The target is UPF0311 protein GCU56_00640, from bacteria.

Target sequence: MGRRCPARPGAGCELPGRELSGGRAGSLGPAGAPGGPVTVAPPPLTHVLHLEVTVDPPIEIGPTPAGQRRVIPITGGTVSGLLTGRVLPGGADFQVVRTETETVAEARYVLESDEGETVYVENLGLRTGSAEDIARLRQDLPVDPARIYFRSTPRFETTAPRLAALTSHVFVGSGVRHPAGVVFDFFQVG

Starting minibinder sequence: MSREMKARIERRVAALKEYLTDEQYQEALRIVDEYRGHSAGEAYKAVVAYLKENVPDDVARLWLQ

Computed backbone of the complex, before any changes:
């Protein structure tokens, strides 16, 4: 695999675990947070939504200055958890394949509960893996999901009072692609 | 379901052929075809339900999400 940043630089850009220094390294993090000094305990993750998103074949735009552009229509699906209902048709995943190992996904769509409540979703994701595994995924061949990093940061807009937590918290997602679409699980941070 | 989406599902079925008898493989293809008027998601769920009954559990866990 390819790396986006050769050396670890940058504020906000991740870091592979850093060497622990002094007597704090391996022993100190707070409970459950090894790998170096930690000021604050990691926030918990609580599962809130399970999505099964159904798609049509990608519309290939091709190589652009942004990378290999493709747009994947969303034709439907289901949602359960904090709300139960369906994924409405009409959305899409606006993908850029940046390299052989790295794809950025920007999906936008609407969820509708069985009660008629609506939620607008913007799910920004990153999918990485070895070039070999990514190529297999593109051919709809199976790949062990543990070998594919597919994580996202969904954002939500809704006026439904019982779903207000979706607009006042931060969320992360974990996804698995299969030939007919994507399965996503969303988790509230904290 | 489009012909292209059907073919994508069929490629996943073909990748599991070594774990199936010829009869099981043909039945999986028949299920996909039976759902040709349904969404790709519905067709995929139907054929995966069949395949999970007929491949080893570790294969199902790795290959049939």
């Amino acid at each position: 695999m390819g790396r986006r940043c050769p050396a670890r630089p940058g504020a906000g850009c991740e870091l592979p675990g850093r060497e622990l220094s002094g007597g704090r390294a391996g022993s100190l993090g707070p409970a459950g947070a090894p790998g170096g000094p930690v000021t604050v305990a990691p926030p918990p993750l609580t599962h809130v939504l399970h999505l099964e998103v159904t798609v049509d074949p990608p519309i290939e735009i091709g190589p652009t200055p942004a990378g290999q552009r493709r747009v994947i229509p969303i034709t439907g699906g289901t949602v359960s958890g904090l709300l139960t209902g369906r994924v409405l048709p009409g959305g899409a995943d606006f993908q850029v394949v940046r390299t052989e190992t790295e794809t950025v996904a920007e999906a936008r769509y609407v969820l509708e509960s069985d009660e008629g409540e609506t939620v607008y979703v913007e799910n920004l994701g990153l999918r990485t893996g070895s070039a070999e595994d990514i190529a297999r995924l593109r051919q709809d061949l199976p790949v062990d999901p543990a070998r594919i990093y597919f994580r996202s940061t969904p954002r939500f807009e809704t006026t439904a009072p019982r779903l207000a937590a979706l607009t006042s918290h931060v969320f992360v997602g974990s996804g698995v692609r299969h030939p007919a679409g994507v399965v996503f699980d969303f988790f509230q941070v904290g | 379901m489009s012909r292209e989406m059907k073919a994508r599902i069929e490629r996943r079925v073909a990748a599991l052929k070594e774990y199936l008898t010829d009869e099981q493989y043909q039945e999986a293809l028949r299920i996909v075809d039976e759902y040709r008027g349904h969404s790709a998601g519905e067709a995929y769920k139907a054929v995966v339900a069949y395949l999970k009954e007929n491949v080893p559990d570790d294969v199902a866990r790795l290959w049939l999400q």

All structures and binding outcomes here are computed predictions, not laboratory measurements.

The binder's E4, in its first helix, rests against the target's P57. Would E4L hurt how this binder sticks to the target?

Yes, it is predicted to hurt. Leucine still touches P57 but gains no new partner, so extra hydrophobic surface seems to offer little here. The starting design remains the running best.

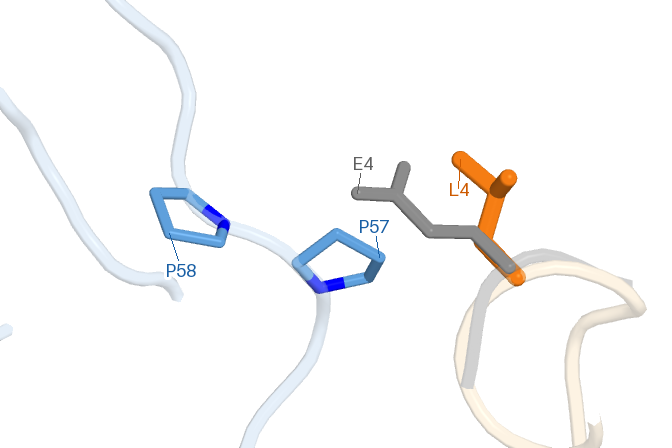
E4L beside target P57 and P58, with the old side chain in gray, the new one in orange and target residues in blue. Dashes in these pictures mark polar contacts in a single prediction; the discussion ignores those that don't recur across predictions.

In the binder's fourth helix, L62 lies against the target's D144. What would you expect L62Y to do to the strength of binding, if anything?

It is predicted to weaken binding greatly. The variant cannot be placed reliably on the target, so its contacts are unknown. The larger aromatic ring may not fit where leucine does.

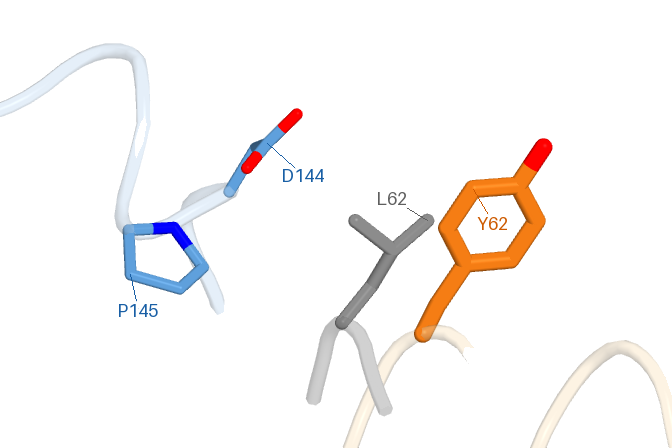
L62Y overlaid on the earlier design's pose, near target D144 and P145.

In the binder's first helix, M5 nestles among target V55, D56, P57 and A180, while A15 touches target P142. What happens to binding with M5Y/A15E?

Predicted binding gets far weaker, and no dependable bound arrangement emerges. A rigid ring could crowd the methionine's site, and glutamate could put an unpaired charge against proline, but this trial cannot separate the two effects.

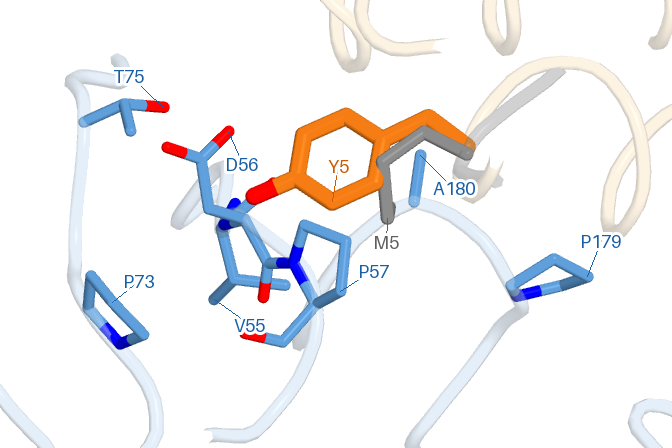
M5Y overlaid on the earlier design's pose, with target residues including V55, D56, P57 and A180.

Binder E4 touches target P57, and Y44, in the binder's third helix, lies along target H178, P179 and A180. Would E4F/Y44L hurt the binder's hold?

Yes, it is expected to hurt badly, leaving the binding position uncertain. Leucine may cover that loop less well than tyrosine does. However, a hydrophobic residue at binder position 4 is already unfavorable in E4L, so either substitution could contribute.

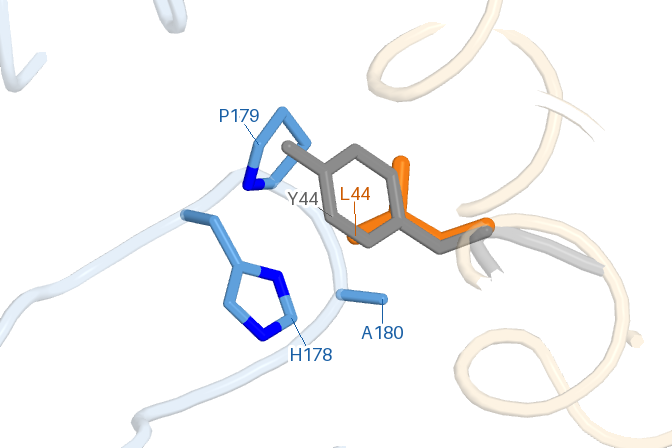
Y44L overlaid on the earlier design's pose, beside target H178, P179 and A180.

Binder M5 sits where target V55, D56 and P57 come near A180. What effect, if any, would you expect from M5I alone?

Binding should be much weaker, according to the prediction, which yields no trustworthy contacts. Isoleucine is also hydrophobic, but it is shorter and branches near the backbone, suggesting that this site depends on methionine's reach and flexibility.

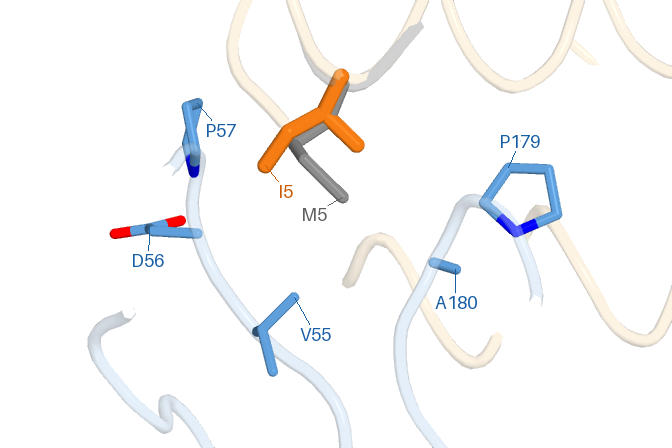
M5I overlaid on the earlier design's pose, among target V55, D56, P57, P179 and A180.

I9, in the binder's first helix, only grazes target P179 and A180. What happens if we go with I9Q?

Modelled binding falls sharply, and the binder has no well-defined place on the target. Such marginal contacts do not explain the loss. Isoleucine may support the binder's own helix packing in a way that polar glutamine cannot.

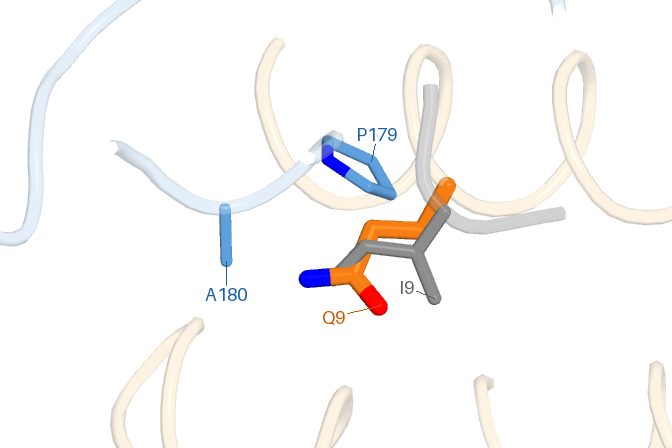
I9Q near target P179 and A180.

R12, in the binder's first helix, hydrogen bonds to the backbone of target D140 and leans on P142 and P179. Would R12F hurt binding?

No, it is actually predicted to help, and this variant becomes the running best. F12 gives up the hydrogen bond but contacts target L141 as well as both prolines. Binder L16 also comes against target P142, and binder K45 settles against its salt bridge partner, target E52. An aromatic ring probably suits the nonpolar leucine and proline surface better than a charged side chain does.

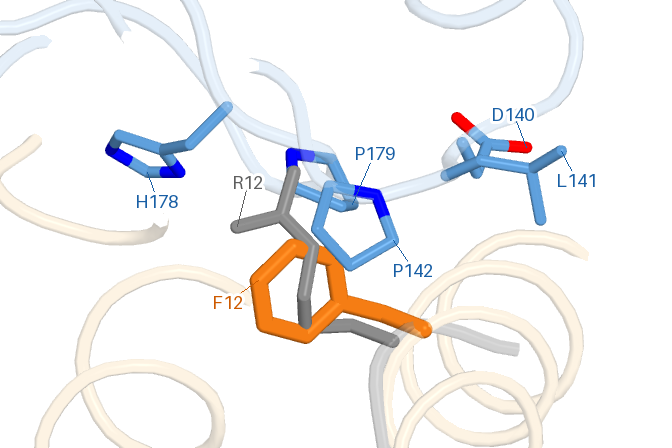
R12F among target D140, L141, P142, H178 and P179.

One helical turn beyond F12, binder A15 touches target P142. With R12F carried forward, what would you expect A15I to do?

It is predicted to weaken binding a great deal. I15 reaches target L141 and P142, but binder M5, L16 and K45 lose their packing against target V55, P142 and E52, respectively. The bulkier side chain may act as a wedge, making a local contact while loosening others.

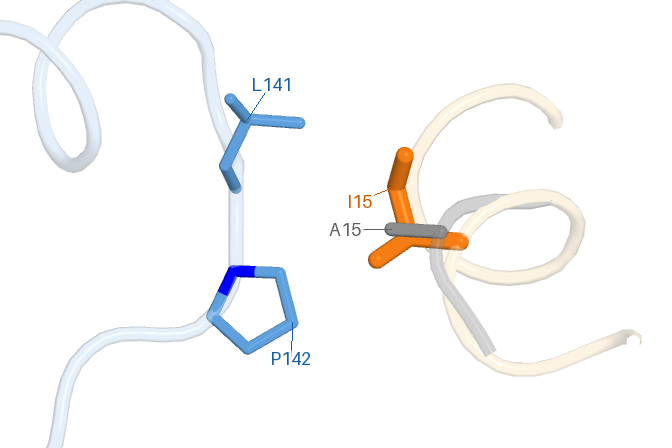
A15I beside target L141 and P142.

The running best still has the methyl group of A15 against target P142. What happens to binding with A15G?

It improves in the prediction, so A15G joins R12F in the running best. Glycine only brushes target L141 and P142, but the backbone of binder F12 gains a hydrogen bond to the backbone of target D140. Although glycine usually costs helix stability, removing the methyl group may allow a closer approach, which also fits the result with isoleucine.

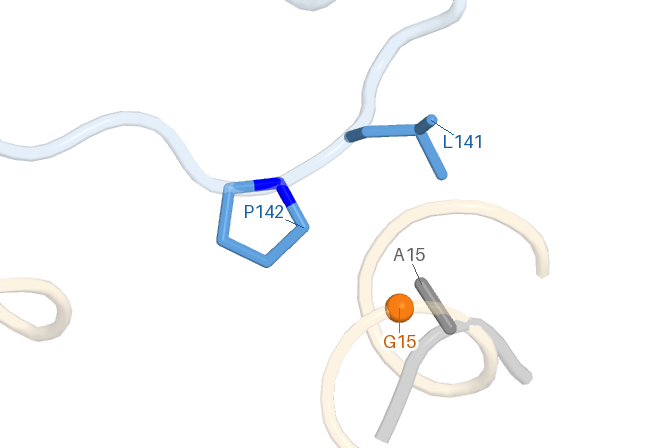
A15G beside target L141 and P142.

R8, in the binder's first helix, touches target D140 and P179, forming a salt bridge with the former and a hydrogen bond to the latter's backbone. It also lies near the positive charge of target R177. Would R8I hurt how the binder sticks?

Yes, it is predicted to hurt. I8 contacts target P57, D140 and P179, but makes neither polar interaction. Binder F12 also loses its backbone hydrogen bond to target D140, and binder A40 loses contact with target A180. Giving up the salt bridge probably costs more than is gained by easing repulsion from R177.

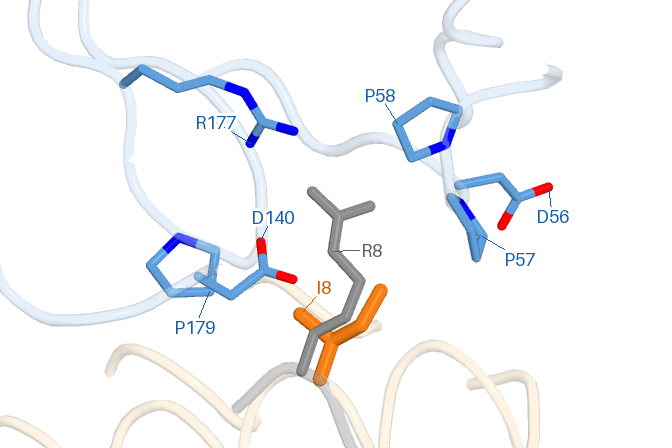
R8I with target residues including P57, D140, R177 and P179.

Binder R8 pairs with target D140, while S39, in a binder loop, makes only glancing contact with target T54. What would you expect R8E/S39A to do to binding strength?

The computed result is far weaker binding, with no reliable placement of the binder. Glutamate would put a negative charge next to D140, plausibly turning attraction into repulsion, though a contribution from S39A cannot be excluded.

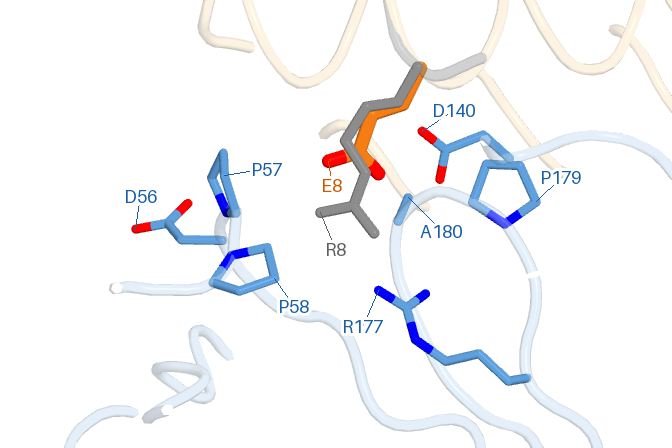
R8E with target residues including D140, R177 and P179.

The ring of binder Y44 spans target H178, P179 and A180. What happens if we go with Y44V?

Predicted binding gets much weaker. V44 keeps contact with H178 and A180 but misses P179, and the binder shifts on the target. Binder R8 loses its hydrogen bond to the backbone of target P179, and binder W63 parts from target P142. Tyrosine's broad ring appears to help set the orientation of the whole binder.

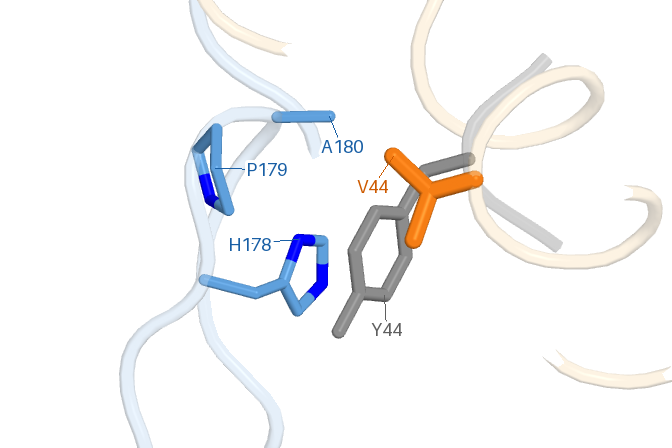
Y44V beside target H178, P179 and A180.

Binder R8 bonds to target D140 and the P179 backbone, while W63, in the binder's fourth helix, covers target P142, V143 and D144 in the running best. Would R8K/W63Y hurt binding?

No, the pair is predicted to help, and both substitutions enter the running best. K8 keeps the salt bridge and the packing against D140 and P179, still near target R177, but lacks the hydrogen bond to P179. Y63 touches the same residues as tryptophan, and binder R11 loses a hydrogen bond to the backbone of target Q139. These contacts do not explain the gain, and neither substitution can be credited alone.

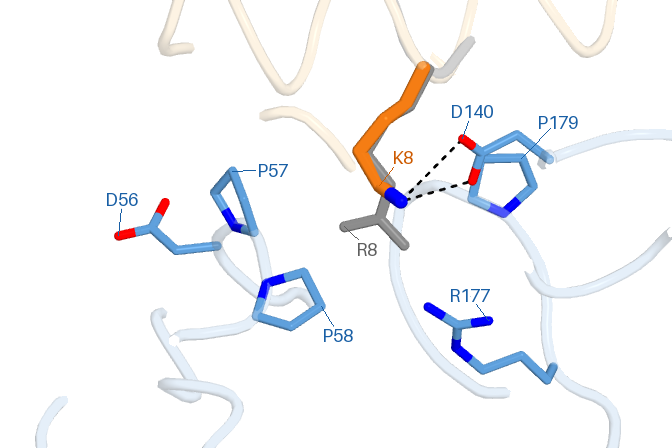
R8K with target residues including D140, R177 and P179.

Binder Y63 now lies across target P142, V143 and D144. What would you expect Y63H to do, if anything?

It is expected to weaken binding. Histidine keeps only the contact with P142, suggesting that its smaller, more polar ring cannot cover this loop as tyrosine and tryptophan do. Y63 stays.

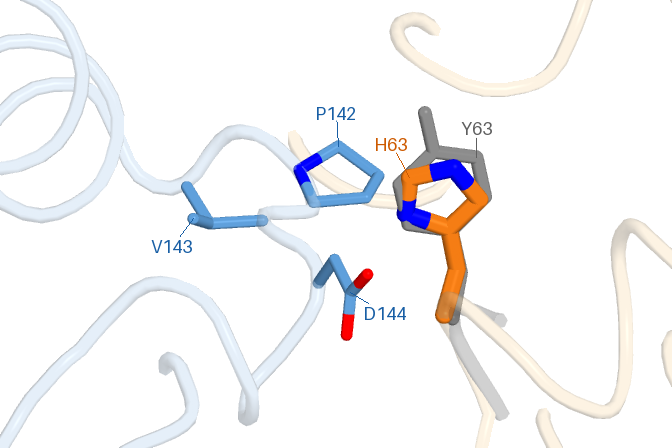
Y63H beside target P142, V143 and D144.

Binder Y44 still rests on target H178, P179 and A180. What happens to binding with Y44R?

It gets weaker in the prediction. Arginine hydrogen bonds to H178 and lies against H178 and A180, but, like valine, it loses P179. The new bond apparently cannot make up for a ring against that proline.

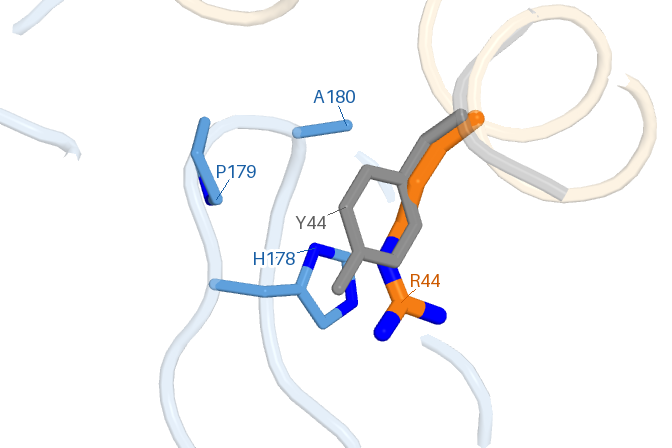
Y44R beside target H178, P179 and A180.

The binder's loop residue S39 only skims target T54. Would S39N hurt the binder's hold?

No, it is predicted to have no real effect, and the running best is unchanged. Asparagine makes similarly faint contact with T54, so this position probably lies too near the edge for a modest polar change to matter.

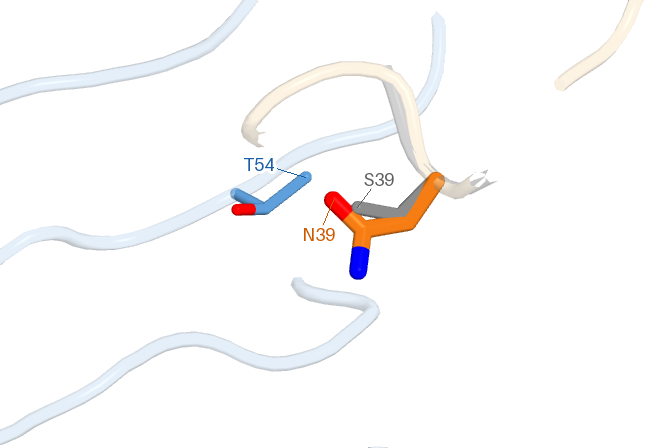
S39N near target T54.

The best design overall carries R8K/R12F/A15G/W63Y. It ranks far above the starting design in predicted binding, and its interface is modelled with confidence.

Final sequence: MSREMKAKIERFVAGLKEYLTDEQYQEALRIVDEYRGHSAGEAYKAVVAYLKENVPDDVARLYLQ

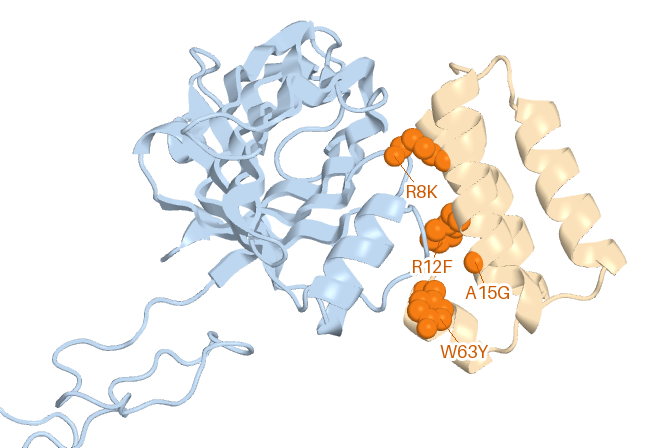
The whole final complex, with the target in pale blue, the binder in pale orange and side chains that differ from the start as orange spheres.

The predictions favor a binder that fits closely against the target's D140 to D144 and H178 to A180 loops. On the binder's first helix, that means a positive side chain at position 8, joining R11 in pairing with target D140, and phenylalanine at 12 against target P142 and P179. Glycine is preferred at binder position 15, next to the contact between L16 and target P142. Flexible methionine suits binder position 5, against target D56, P57 and A180, and binder E4 and I9 fare better than the replacements tried.

On the binder's other helices, the predictions favor tyrosine at 44 to reach target P179, leucine at 62 beside target D144, and a ring as large as tyrosine at 63 to span target P142 to D144. The best design also keeps the salt bridge from binder K45 to target E52. The binder changes to avoid are added bulk at 15 or 62, a shorter branched residue at 5, polar glutamine at 9, loss of the positive charge at 8, loss of the ring at 44 and a smaller ring at 63.